# Designing a minibinder against a flavin reductase-like protein

This site asks a small protein to satisfy several kinds of chemistry at once. Phenylalanines and other nonpolar groups lie among serine- and threonine-rich loops, bordered by arginines and lysines, so a binder must cover greasy surface while leaving polar groups with partners. The target is a flavin reductase-like domain-containing protein from Actinomycetes, and the binder has 64 residues.

Target: MKRDKRPPVTESTLRTVLGHFPTGVVIITATIESDPVGMTLQSFLSLSITPPLALLSVSKTSKTWPQIATARRFLVNILSEEQGSLARQFARTATDKFRGVDYTSAPELGGPLLAGTTAWVDCSVEAEHDGGDHTIVVARILEASAPTSSGATPAPLIFHRSGFPRLHADRHNQIERIPAQ

Starting binder: MTNEELLAEIERLLRAMAEEGYDPAHEYRIYELLVQLERQGFSPEEVERIIQRLKSLDFEPFVI

Predicted structure:
Amino acid sequence: MKRDKRPPVTESTLRTVLGHFPTGVVIITATIESDPVGMTLQSFLSLSITPPLALLSVSKTSKTWPQIATARRFLVNILSEEQGSLARQFARTATDKFRGVDYTSAPELGGPLLAGTTAWVDCSVEAEHDGGDHTIVVARILEASAPTSSGATPAPLIFHRSGFPRLHADRHNQIERIPAQ
Amino acid sequence: MTNEELLAEIERLLRAMAEEGYDPAHEYRIYELLVQLERQGFSPEEVERIIQRLKSLDFEPFVI
Repeated sequence: MKRDKRPPVTESTLRTVLGHFPTGVVIITATIESDPVGMTLQSFLSLSITPPLALLSVSKTSKTWPQIATARRFLVNILSEEQGSLARQFARTATDKFRGVDYTSAPELGGPLLAGTTAWVDCSVEAEHDGGDHTIVVARILEASAPTSSGATPAPLIFHRSGFPRLHADRHNQIERIPAQ
Repeated sequence: MTNEELLAEIERLLRAMAEEGYDPAHEYRIYELLVQLERQGFSPEEVERIIQRLKSLDFEPFVI
């Protein structure tokens, strides 16, 4: 009897298939010797309540992560639906990522607080683990806040099939219920 | 699409990203076209070369 001899999953198939799983988008920021650094990620999720931990996955080819890892502190900026261009800007390596960016230097936080985000999470690096071509980052959550007004939270930036679709909502800062068919 | 047409579209998208900067929609489209090439029996070695060209562009990739 012949065993299953399926070829390995290709990178192209992985990226296209896994793109169907929607995520939010974050920009993680830090301060290195008074200079801001940051990078865009979609691989952010909650990990633990007790102790309070988050999980990130960062490419081993990142030029920015080694700087942040050395600082041991960073801020997670959770992006709003209006911040797709900002997400693209922080995904580039050859430009001044902070050019024209509205942010608060917040020395008590792990890094710059970007204006217009839906929430932020202040982190320290708890651990790093091998994840193949990525590093699994366990982050200790030191503080977290949603800095928008108590009556409204901006709608989130959604990453789905590498696009930034907008949610259908009755209000800009709430997720619309999808009717059954 | 033929392999020639798929490769032409991939080349167009790579040039657009090199000139206009990173766009995750262009990146995803390239991977979709590569899946079609793979289904049509295109060389895995040539597919890998295309992927390496994409990764050599000046951006930090998202983890999908």

Every structure here is predicted, and every verdict on binding is computed from those structures, not measured. Each candidate is built from the incumbent, the best design so far, and compared with it. Mutations are always in the binder, and target residues are marked as such.

## The helices and the C-terminal loop

The first candidate combines Y31D and E60Y. Y31, in helix 2, hydrogen-bonds to target E11 and R15. E60, in the C-terminal loop, hydrogen-bonds to target S62, K63 and T64 and forms a salt bridge with target K97. The pair is predicted to be damaging. No reliable pose emerges, and losing either the ring or the carboxylate could be responsible.

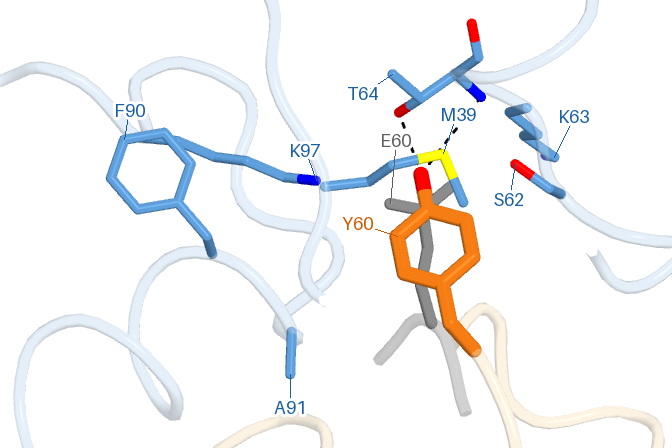
E60Y near target S62, K63, T64 and K97, with the old side chain gray, the new one orange and target residues blue. In every panel, a dashed line is a polar contact in that particular model; a bond that most other predictions lack is treated as absent in the text.

I64T changes the last residue, which only grazes target R15 and Q42. The calculation is indifferent, so the incumbent stays. Threonine makes a backbone hydrogen bond to target Q42 and rests against target H134, but these contacts bring no clear gain.

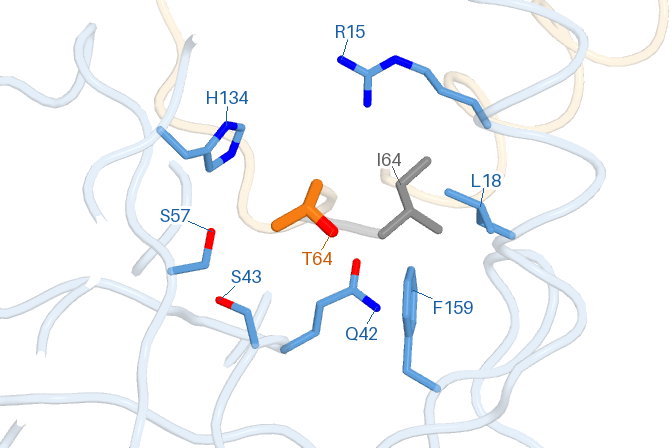
I64T with target R15, Q42 and H134.

In helix 1, E20Q neutralizes a glutamate that hardly reaches target R92. It is predicted to be neutral and is not kept. Q20 gains a backbone hydrogen bond to that arginine; the charge seems to matter little at this peripheral position.

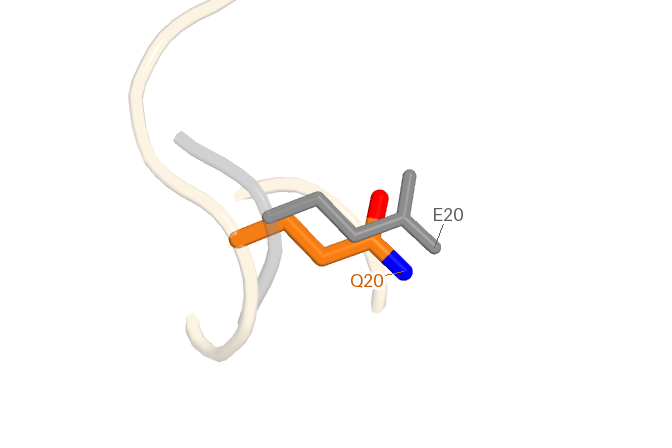
E20Q, with no target residue near enough to be drawn.

V35I and F59W enlarge a valine lying against target S12 and a loop phenylalanine that brushes target A91 and T93. Together they are disfavored by the calculation. The complex has no dependable pose, so crowding at either position is only a guess.

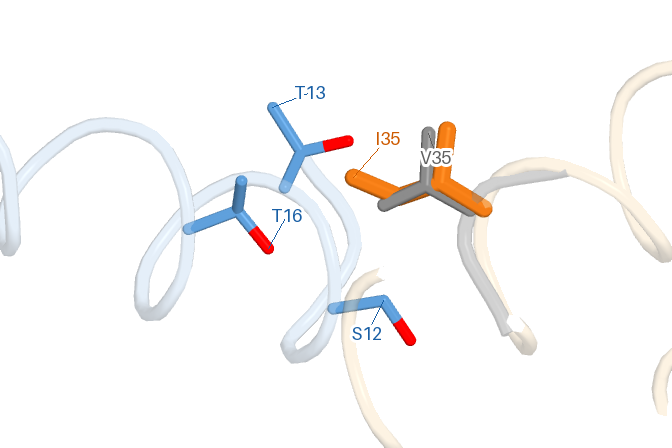
V35I beside target S12, T13 and T16.

D58N alters a loop aspartate that hydrogen-bonds to target T93. The mutation is predicted to be tolerated, leaving the incumbent in place. Asparagine packs against that threonine instead, and its similar size and polarity may explain the even result.

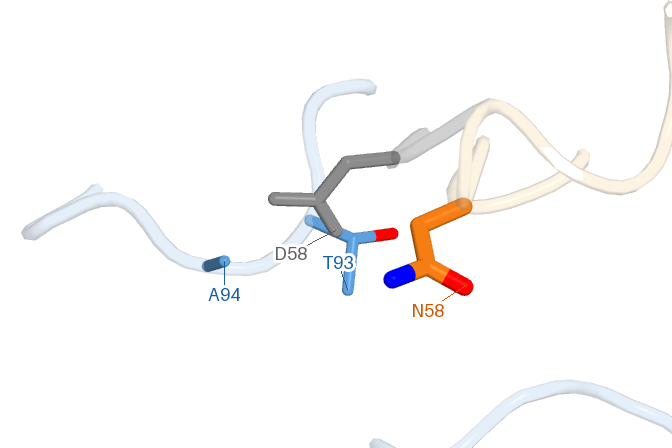
D58N next to target T93 and A94.

E60D shortens the acid held by the target's S62–T64 loop and K97, while V63I enlarges a valine that skims target Q42. This candidate is predicted to be advantageous and becomes the incumbent. D60 preserves the hydrogen bonds and salt bridge and adds packing against target M39. I63 meets target F159 and makes a backbone hydrogen bond to target R15. The loop may be seated more snugly, though neither mutation can be credited alone.

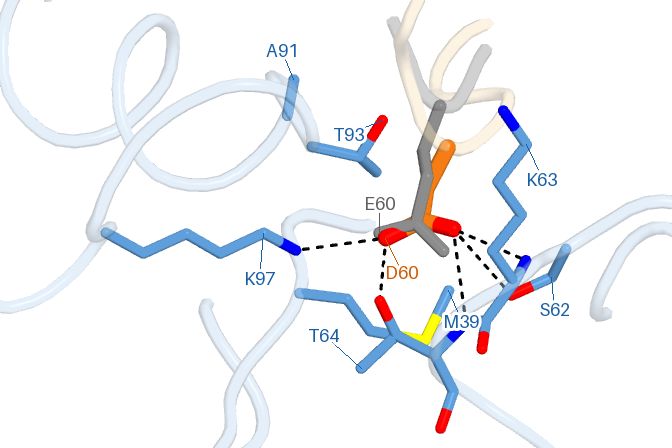
E60D among target M39, S62, K63, T64 and K97.

In this incumbent, D58 forms a salt bridge with target K63, makes backbone hydrogen bonds with target T93 and touches target A94. The next candidate carries D58L. It is predicted to be strongly deleterious, and no credible pose remains. Since asparagine is tolerated in the starting design, polarity or shape probably matters more here than charge alone.

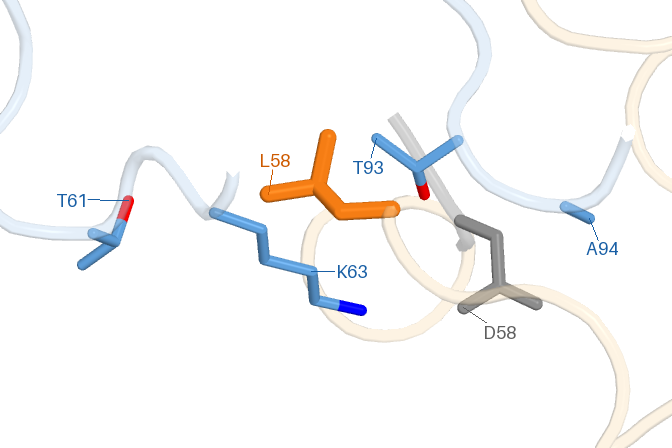
D58L laid onto the earlier pose, near target K63, T93 and A94.

## Helix 2 and the loop around target F159

Y28M replaces a tyrosine that hydrogen-bonds to the backbone of target T16 and lies against target G19, R161 and S162. The calculation favors it, and it is carried forward. Methionine keeps the contacts with target R161 and S162 and reaches target F159, while binder P24 now touches target F164. A flexible nonpolar chain may fit this aromatic patch better than a rigid ring, enough to offset the loss of binder E32's salt bridge with target R161.

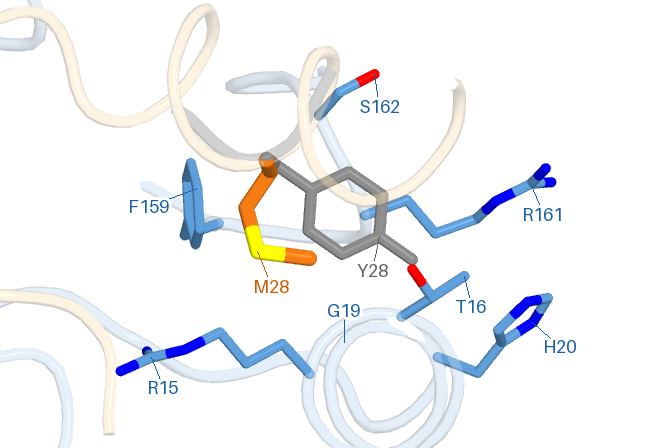
Y28M with target T16, G19, F159, R161 and S162.

P24K and Y31L change the proline resting on target F159 and F164 and the tyrosine spanning target E11, S12 and R15. The combination is predicted to be severely damaging, with no trustworthy pose. Lysine would put charge against aromatic rings, and leucine cannot make the tyrosine's side-chain hydrogen bonds; either could account for the loss.

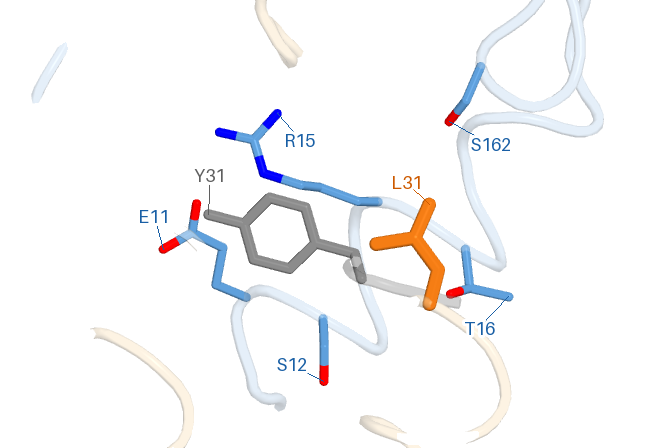
Y31L beside target E11, S12, R15 and T16.

F62V and I63M come next. F62 nestles among target V25, T40, L41, Q42, F159 and F164, and I63 also touches target F159. The pair is strongly disfavored by the calculation. V62 retains only target T40 and Q42, whereas M63 still reaches target F159 and packs against target R15. An underfilled hydrophobic pocket is the likeliest cause, although the valine is not tested alone.

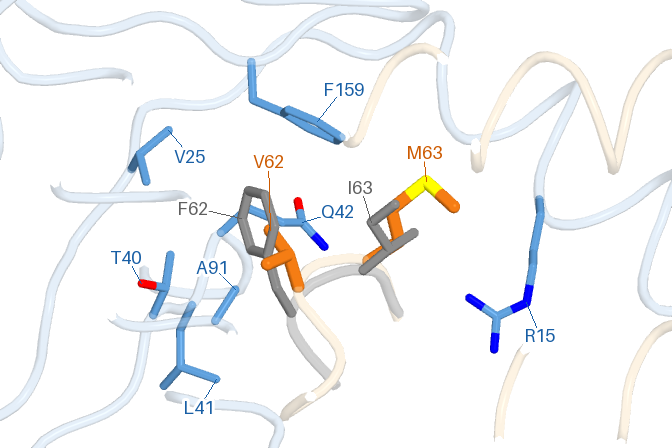
F62V and I63M with target R15, V25, T40, L41, Q42 and F159.

A25V enlarges an alanine that barely reaches target R88, F159, S162 and G163, and F59Y adds a hydroxyl to the ring near target A91 and T93. The result is predicted to be beneficial, and both mutations enter the incumbent. Binder V25 packs against target S162, G163 and F164, and Y59 makes a backbone hydrogen bond to target T93. The valine plausibly fills spare room, but its share of the gain is unknown.

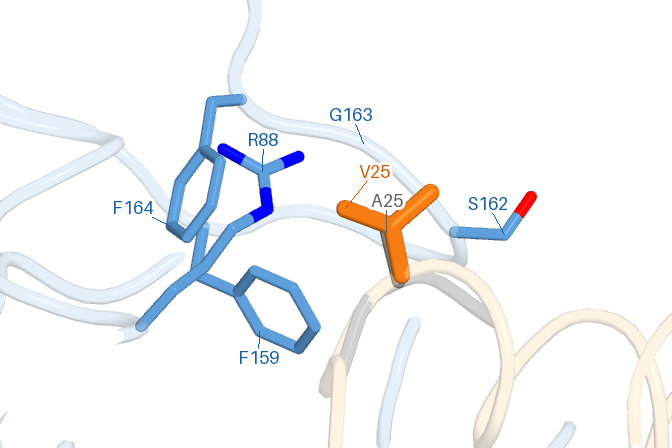
A25V near target F159, S162, G163 and F164.

## The target's N-terminal helix and the interface margins

In helix 3, I51H changes a residue just touching target E11 and S12, and K55R changes the salt-bridge partner of target E11. The predicted effect is neutral, and neither is retained. H51 hydrogen-bonds to target S12 and R55 preserves the bridge, but binder Y31 loses target E11 and binder E32 loses target S162. Gains and losses may cancel.

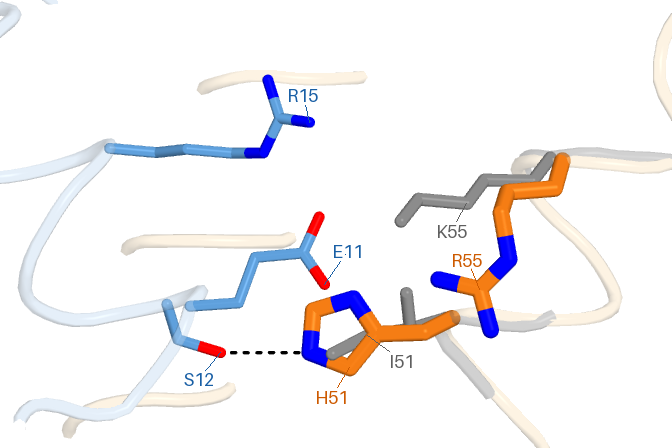
I51H and K55R with target E11, S12 and R15.

L34S, S43D and L54I affect a leucine that grazes target S12 and two residues without lasting target contact. The trio is favored by the calculation and becomes the incumbent. None of the three gains a contact. Binder V35 picks up target T13, while hydrogen bonds from binder Y31 to target E11 and from binder E38 to target S12 disappear. The contacts do not explain the improvement.

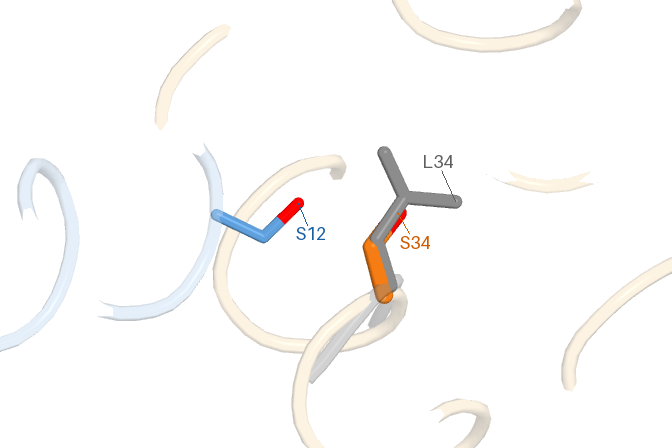
L34S beside target S12.

M28K and S34R introduce positive charge in place of the methionine on target F159, R161 and S162 and the serine near target S12. The calculation heavily disfavors them and finds no convincing pose. Lysine would trade nonpolar packing for a like charge beside target R161, a plausible penalty, though R34 may contribute.

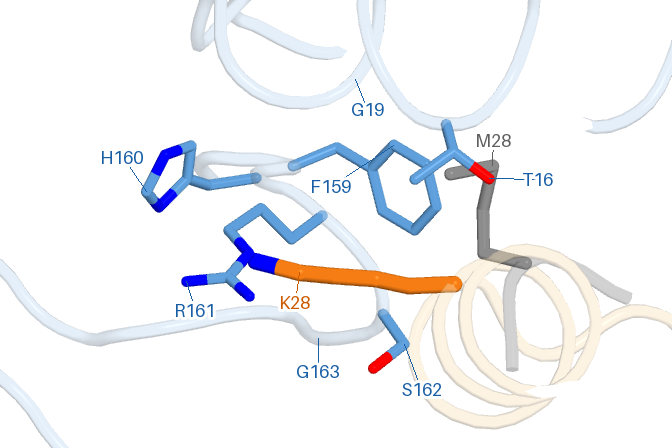
M28K laid onto the earlier pose, near target F159, R161 and S162.

E32T shortens the glutamate that hydrogen-bonds to target S162, and S34D places an acid at the margin by target S12. A large deleterious effect is predicted, with no well-defined pose. Threonine may fall short of its partner, and both new residues are poor helix formers, so helix 2 itself may suffer.

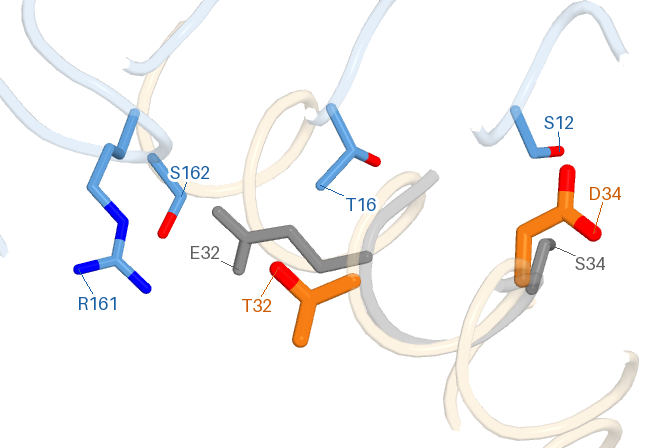
E32T and S34D laid onto the earlier pose, with target S12, T16, R161 and S162.

## The loops around target K63 and T93

D58E lengthens the aspartate beside target T93 and A94, and D60F replaces the one engaging target S62, K63, T64 and K97. This candidate is predicted to be highly damaging. No pose can be trusted. Phenylalanine cannot supply the carboxylate's bonds, echoing the earlier candidate with tyrosine there, but both aromatic substitutions come with a second mutation.

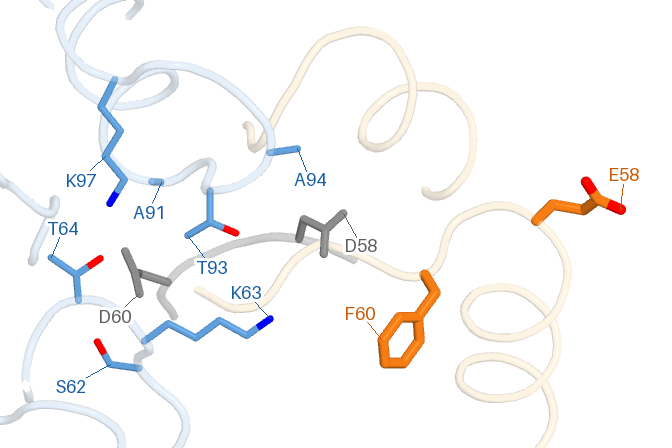
D60F and D58E laid onto the earlier pose, among target S62, K63, T64, T93 and K97.

## What the target asks of a binder

The best design carries A25V, Y28M, L34S, S43D, L54I, F59Y, E60D and V63I. Its modelled interface is confident, and it is predicted to be far better than the start.

Final binder: MTNEELLAEIERLLRAMAEEGYDPVHEMRIYELSVQLERQGFDPEEVERIIQRIKSLDYDPFII

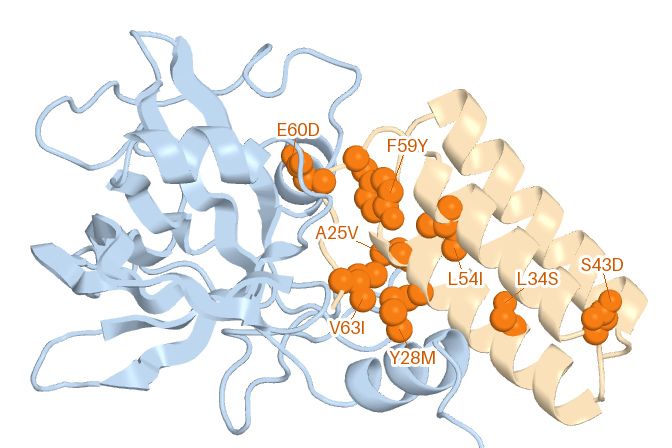
The final complex, with the target pale blue, the binder pale orange and side chains that differ from the start as orange spheres.

The predictions favor a nonpolar cluster around target F159 and F164, supplied by binder P24, V25, M28 and I63, with a large aromatic residue at binder position 62 filling the adjoining pocket. Beside it, they favor an aspartate at binder position 60 to engage the target's S62–T64 loop and K97, and a small polar residue at binder position 58. Binder Y31 covers target S12 and R15, E32 reaches target S162, and a basic residue at binder position 55 pairs with target E11.

The calculations argue against leucine at binder position 58. With less certainty, because the mutations come in pairs, they also argue against lysine in the nonpolar cluster, a smaller residue at 62, an aromatic ring at 60, replacing Y31, shortening E32 or placing charge at 34. Extra hydrogen bonds at the margins bring no predicted advantage by themselves.